# Side-chain swaps in a minibinder against a nucleotidyl transferase domain

The target is a polymerase nucleotidyl transferase domain-containing protein from Eubacteriales, possibly represented here by a single domain.

Target sequence: MTEKKIREVLDKFAEEAKKIYGTKLESLILYGSCARGDFENDSDIDILILLNVPLESINSERKRILDISDKLDLEYDVVLAPVVQNYELYQKYISVSVFYQNVEREGVKIA

Starting binder, a 72-residue minibinder: SDAELLLEFYENQKQEIKDFVEDYKKSKSEKNRSRFLIQLRIMLKYLSHTARDLIRAIRREARESGEGGENQ

Predicted complex (target, then binder):
Amino acid sequence: MTEKKIREVLDKFAEEAKKIYGTKLESLILYGSCARGDFENDSDIDILILLNVPLESINSERKRILDISDKLDLEYDVVLAPVVQNYELYQKYISVSVFYQNVEREGVKIA
Amino acid sequence: SDAELLLEFYENQKQEIKDFVEDYKKSKSEKNRSRFLIQLRIMLKYLSHTARDLIRAIRREARESGEGGENQ
């Protein structure tokens, strides 16, 4: 897995996410080893997807993006690891979540 | 408190996992199985991270209370 391949996958993923979510999409954030640049060949491509939707809609919105990530995983031979979250919930818990704090510190906004 | 906020977050994440598992049980598509397990692993990983944050917050808050009272 190369930086060029990761870039191509991320560009395609962001394009598809924008199509399905439109104005509901607050941001797409690359995090983890791919954002730090210390990824390995079997590393996940970790993406946080923040949506302006009700919390009760998150499960259905996750299903929509998982169909896209499944296709891209097969096409590029990668493992996309999308995490879909309600933006208000993210803002509420960022002060106490080490995970969300690490995303703020190391994450790369791709959309 | 941080511990109370983290317990609330933990419960929200747990509910998301329950809903995700229930949705999978209603599905009959074989192609969903391996993708379901990958996503479930990710969700369980972050639940365990929140649990760790909660334990740390409880320990820190107990030390701050105990240390504040130790010399009094």
């Amino acid at each position: 897995m190369t930086e060029k391949k990761i870039r191509e996958v991320l560009d395609k993923f962001a394009e598809e996410a924008k199509k399905i979510y439109g104005t509901k999409l607050e941001s797409l954030i690359l995090y983890g080893s791919c954002a730090r640049g210390d990824f390995e060949n079997d590393s996940d491509i970790d993406i946080l997807i923040l949506l302006n939707v009700p919390l009760e809609s998150i499960n259905s919105e996750r299903k929509r993006i998982l169909d896209i990530s499944d296709k891209l995983d097969l096409e590029y031979d990668v493992v996309l690891a999308p995490v879909v979250q309600n933006y208000e919930l993210y803002q509420k818990y960022i002060s106490v979540s080490v995970f969300y704090q690490n995303v703020e510190r190391e994450g790369v906004k791709i959309a | 408190s941080d511990a109370e906020l983290l317990l609330e977050f933990y419960e929200n994440q747990k509910q998301e996992i329950k809903d995700f598992v229930e949705d999978y049980k209603k599905s009959k598509s074989e192609k969903n199985r391996s993708r379901f397990l990958i996503q479930l692993r990710i969700m369980l990983k972050y639940l365990s991270h929140t649990a760790r944050d909660l334990i740390r917050a409880i320990r820190r808050e107990a030390r701050e209370s105990g240390e504040g009272g130790e010399n009094q």

The target's site combines a helical stretch from R62 to D73, a strand bearing A81, P82 and V83, and a largely hydrophobic patch from L89 to Y100. The binder meets it with two helices.

All structures and outcomes below are computed, and none has been checked by experiment. Each round applies one or more swaps to the incumbent, the best design so far, and is judged against it.

## 1. I42M

I42M, in the binder's second helix, leaves the prediction essentially unchanged. Isoleucine rests on target A81, whereas methionine only grazes target P82 and V83. Binder Q39 loses its hydrogen bond to the target's P82 backbone, while binder R35 gains contacts with target L66 and D67. These shifts may offset one another, and the starting design stays.

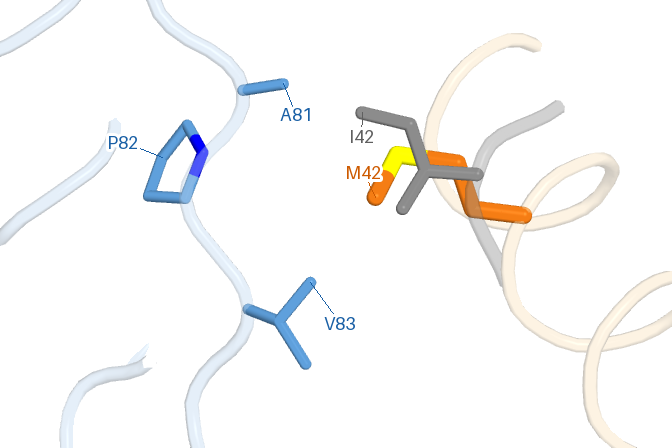
I42M near target A81, P82 and V83, with the old side chain gray, the new one orange and target residues blue. Throughout, dashed lines are the polar contacts of just the one model drawn; a bond that most other predictions lack is treated as absent in the text.

## 2. L6F and R41L

Together, L6F and R41L bring a predicted loss. In the incumbent, first-helix L6 packs against target V96, and second-helix R41 brushes target D44. The variant cannot be placed reliably on the target, so the effects of added bulk and removed charge cannot be separated. Neither swap is kept.

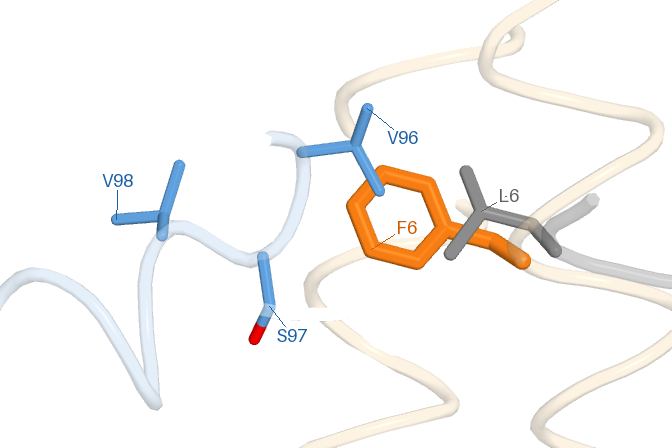
L6F with target V96, S97 and V98.

## 3. R56K

R56K is computed to be neutral. Neither side chain at this second-helix position touches the target consistently, and both are positively charged, so little changes. Arginine stays.

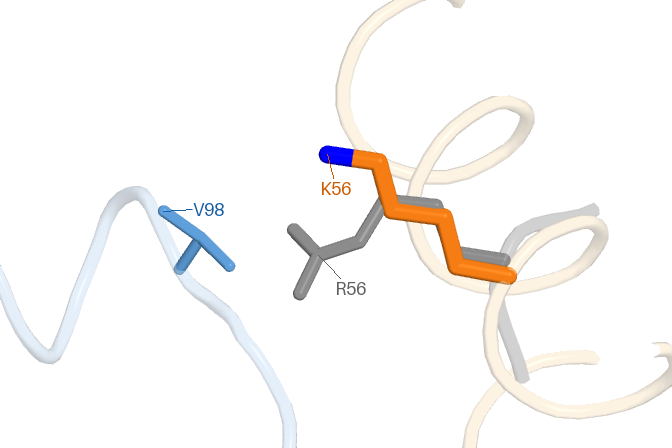
R56K with target V98.

## 4. L6Q

L6Q is computed to be unfavorable and is discarded. Leucine covers target V96, but with glutamine no dependable binding arrangement emerges. A polar amide is a poor partner for valine's methyl groups, which suggests that this position needs hydrophobic character.

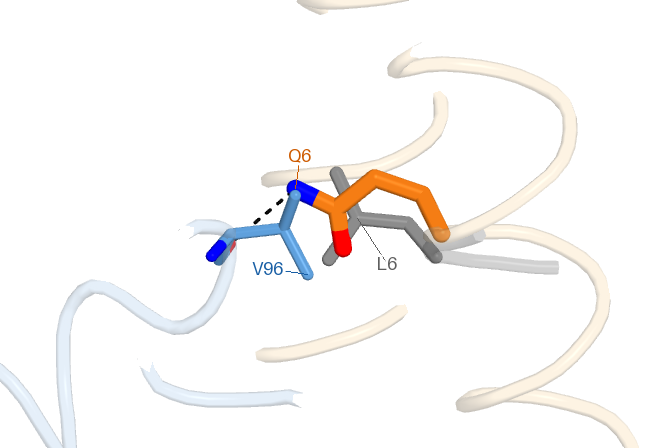
L6Q with target V96.

## 5. H49Q

H49Q gives a predicted gain and enters the incumbent. The second-helix histidine has no consistent partner, while glutamine lightly touches target F99. Binder R35 also settles against target L66. A flexible amide may fit beside F99 more easily than a ring, though such small contact changes explain little.

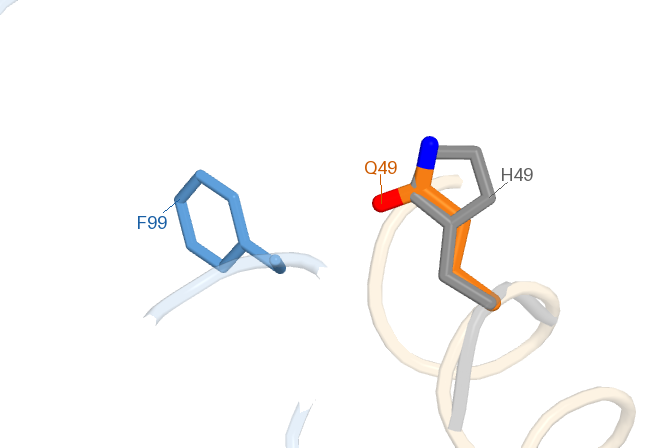
H49Q with target F99.

## 6. R35M

With R35M, the prediction holds level. This second-helix arginine packs on target L66 and D70 and forms salt bridges with target D67 and D70. Methionine retains only the L66 contact, while binder M43 gains packing against target R62. Nonpolar contact may compensate for the lost charge pairing, but arginine is retained.

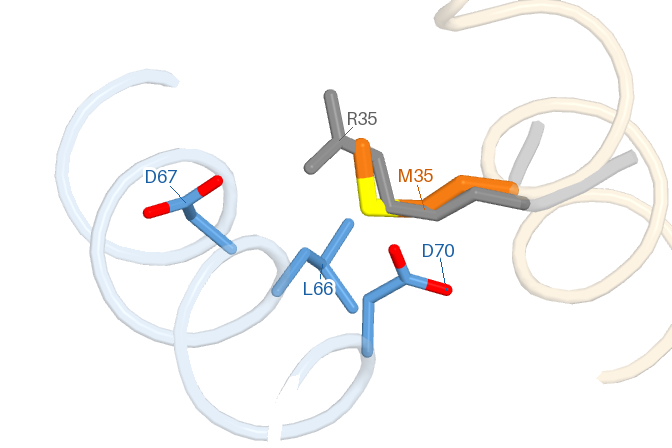
R35M with target L66, D67 and D70.

## 7. L6I and I42V

Combining L6I with I42V produces a predicted loss, and both are dropped. Isoleucine at binder position 6 still meets target V96, but the shorter valine at 42 trades packing on target A81 for glancing contact with target D44, A81 and V83. Binder F9 and R35 also slip off target L89 and L66, respectively. Looser packing is a plausible cause, though neither swap is isolated.

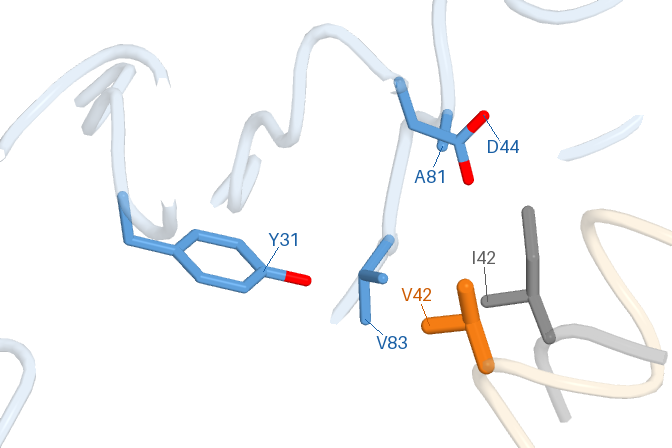
I42V with target Y31, D44, A81 and V83.

## 8. D19N

D19N makes no appreciable predicted difference and is not adopted. The first-helix aspartate hydrogen-bonds to target N59, and the asparagine variant keeps a link to it through a backbone hydrogen bond. The negative charge appears dispensable. Binder R35 leaves target L66 without evident cost.

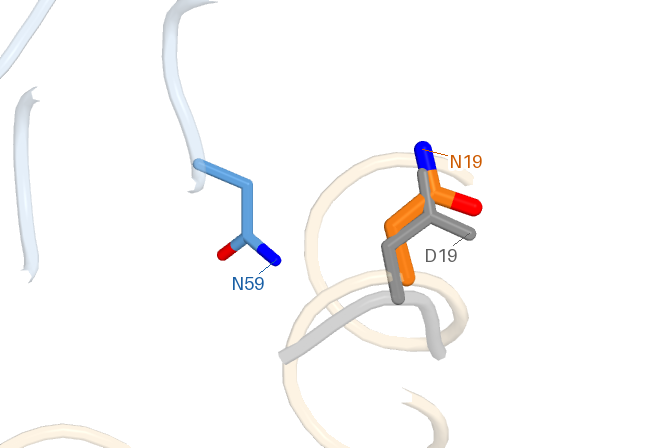
D19N with target N59.

## 9. L5F and D53M

The pair L5F and D53M incurs a large predicted loss and is rejected. In the incumbent, first-helix L5 nestles against target Y93 and V96, while second-helix D53 packs on target V98 and hydrogen-bonds to its backbone. The variant has no trustworthy modelled placement. Phenylalanine may crowd its neighbors, and methionine cannot replace a carboxylate's hydrogen bonding, so either could be responsible.

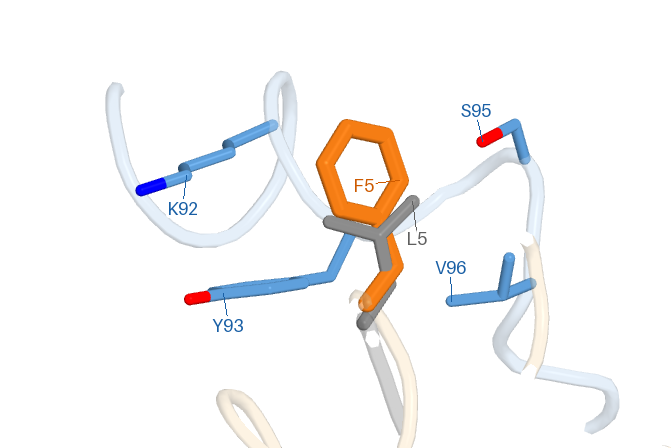
L5F with target K92, Y93, S95 and V96.

## 10. L5I

L5I is computed to be strongly unfavorable, so leucine stays. Isoleucine still contacts target Y93 and V96, although binder E8 stops packing on that tyrosine and binder R35 leaves target L66. These changes hardly account for so large a loss. Branching next to the backbone suits helices less well and may distort the fit, suggesting that shape matters here as well as hydrophobicity.

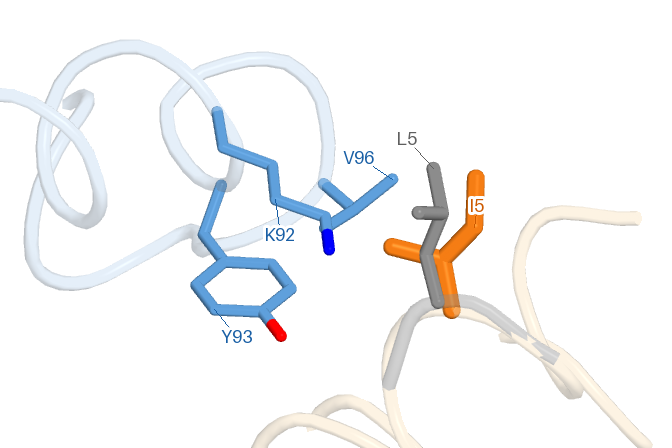
L5I with target K92, Y93 and V96.

## 11. E16D

A predicted gain follows from E16D, which is carried forward. Both acids at this first-helix position form a salt bridge with target R62, so the contacts do not explain the improvement. Aspartate is shorter by a methylene group and may hold the same pairing with less flexibility to give up.

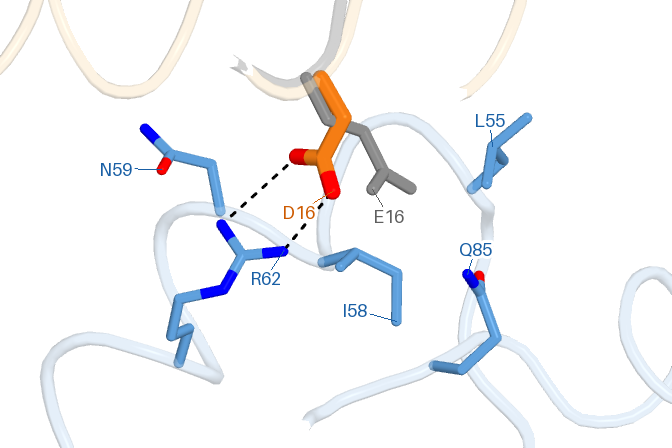
E16D with target R62 and nearby L55, I58, N59 and Q85.

## 12. F9H

F9H results in a predicted loss and is set aside. The first-helix phenylalanine lies against target L89, Y93 and Y100. Histidine keeps the tyrosine contacts but no longer reaches the leucine, and new packing between binder L5 and target K92 does not make up the difference. The smaller, more polar ring probably fills this hydrophobic patch less well.

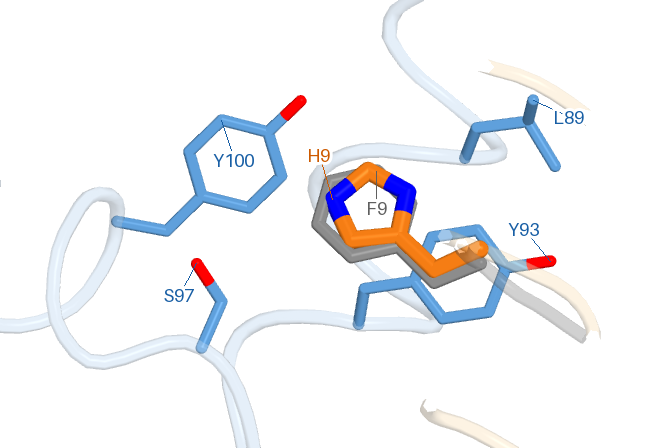
F9H with target L89, Y93, S97 and Y100.

## 13. Q39F

Q39F carries a large predicted loss, and the incumbent stands. The second-helix glutamine packs on target R62 and L66 and hydrogen-bonds to the target's P82 backbone. Phenylalanine touches L66 and P82 but cannot make that bond, and binder Y46 loses its hydrogen bond to target Y31. Since the P82 bond also disappears in round 1 without penalty, the ring's bulk probably contributes.

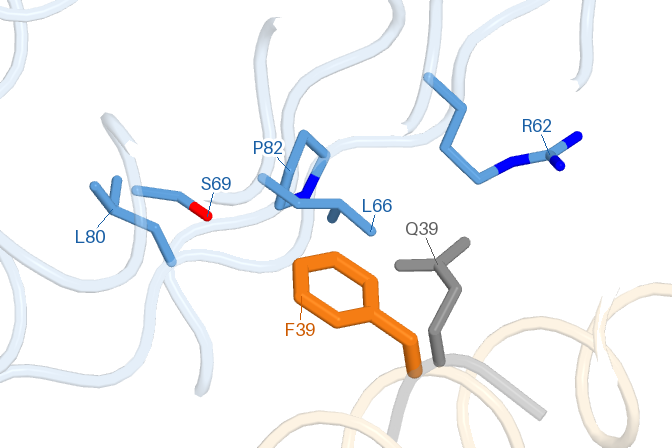
Q39F with target R62, L66, S69, L80 and P82.

## 14. K26S and S34R

K26S and S34R are together computed to be favorable, and both join the incumbent. Binder position 26, in the first helix, has no lasting target contact before or after. In the second helix, S34 likewise has no partner, but arginine forms salt bridges with target D70 and D73 and packs on D73. Binder R35 adds contact with target S69, and binder Q39 shifts its packing from target R62 to P82. Charge pairing is an attractive explanation, although neither swap is tested alone.

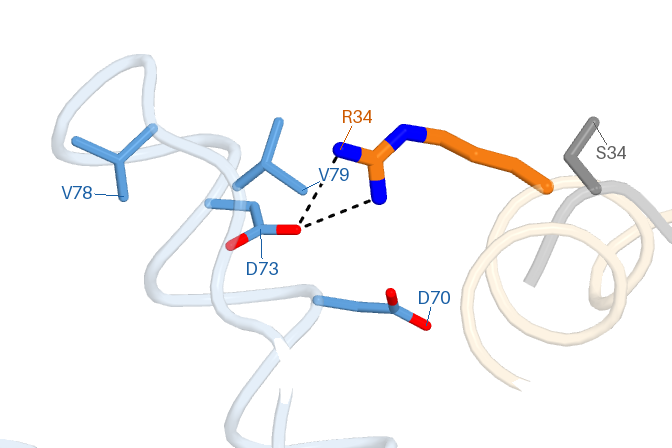
S34R with target D70, D73, V78 and V79.

## 15. Q39F

Applied to the updated incumbent, Q39F is computed to be highly unfavorable and is discarded. Glutamine's contacts with target L66 and P82, including the backbone hydrogen bond, give way to phenylalanine packing on target R62. Binder F9 loses target L89, and binder R34 loses target D73, while binder F20 and R35 meet target K63. The ring seems to push the binder out of register.

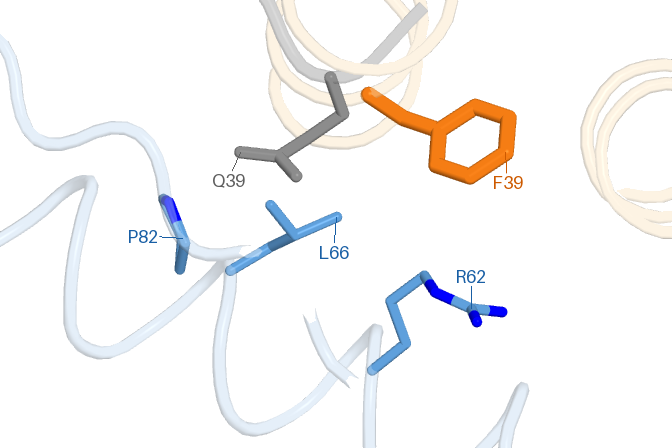
Q39F with target R62, L66 and P82.

## 16. F9H and Q39F

F9H combined with Q39F yields a large predicted loss, and neither is kept. The binder's histidine again misses target L89, and its new phenylalanine packs on target R62 instead of L66 and P82. Binder L5 also leaves target Y93, and binder R34 leaves target D73. Each swap is unfavorable alone, and there is no sign that either rescues the other.

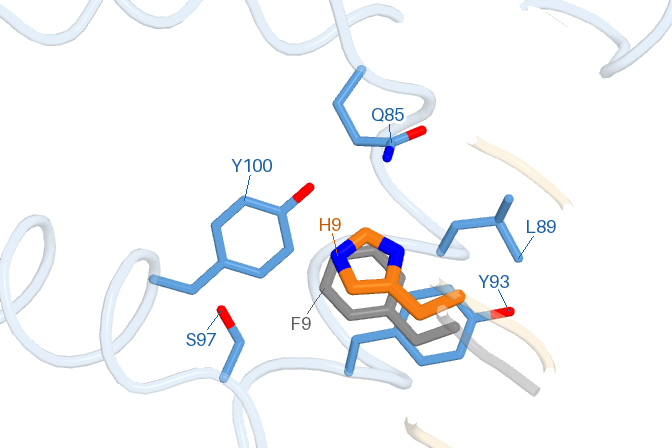
F9H with target Q85, L89, Y93, S97 and Y100.

## 17. R35H

For R35H, the outcome is a predicted loss, so arginine remains. In this incumbent, it packs on target L66, S69 and D70, pairs with target D70 and D73, and hydrogen-bonds to the target's L80 backbone. Histidine contacts only the aspartates, through packing and hydrogen bonds, and binder R34 loses its salt bridge to target D70. Methionine is tolerated in round 6, before R34 is present, so reach toward L66 or room for the neighboring arginine may matter more than charge alone.

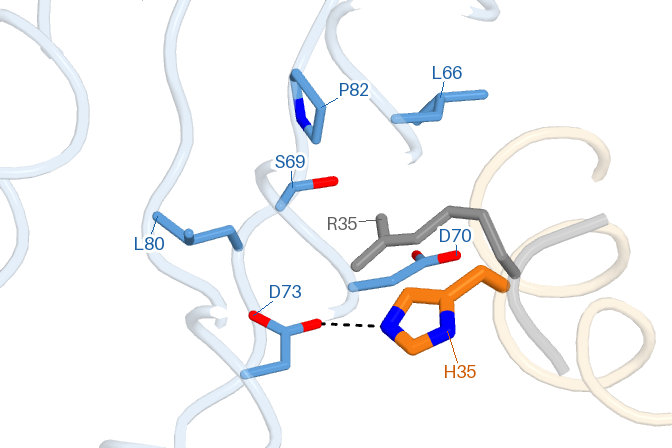
R35H with target L66, S69, D70, D73, L80 and P82.

## What the target wants from a binder

The best design is the incumbent from round 14, carrying E16D, K26S, S34R and H49Q. It represents a large predicted gain over the start, and its interface is modelled with confidence.

Final sequence: SDAELLLEFYENQKQDIKDFVEDYKSSKSEKNRRRFLIQLRIMLKYLSQTARDLIRAIRREARESGEGGENQ

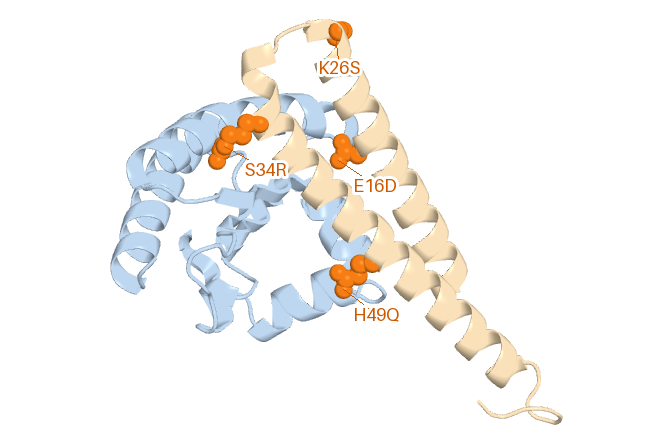
The final complex, with the target pale blue, the binder pale orange and side chains that differ from the start as orange spheres.

On the binder's first helix, the predictions favor leucines at 5 and 6 and phenylalanine at 9, covering the target patch of L89, Y93, V96 and Y100. Aspartate is preferred to glutamate at 16, opposite target R62.

On the second helix, they favor arginines at 34 and 35 facing target D70 and D73, with the caveat that R34 arrives alongside S26. Glutamine suits position 39 beside target P82 and position 49 near target F99, while position 42 accepts isoleucine or methionine by the target's strand. The modelled interface also retains hydrogen bonds from binder E8 and N12 to target Y93, from binder Y46 to target Y31, and from binder D53 to the target's V98 backbone, though none of these binder residues is varied alone.

The predictions argue against polar replacements at binder positions 6 and 9 and histidine at 35, and most strongly against isoleucine at 5 and phenylalanine at 39.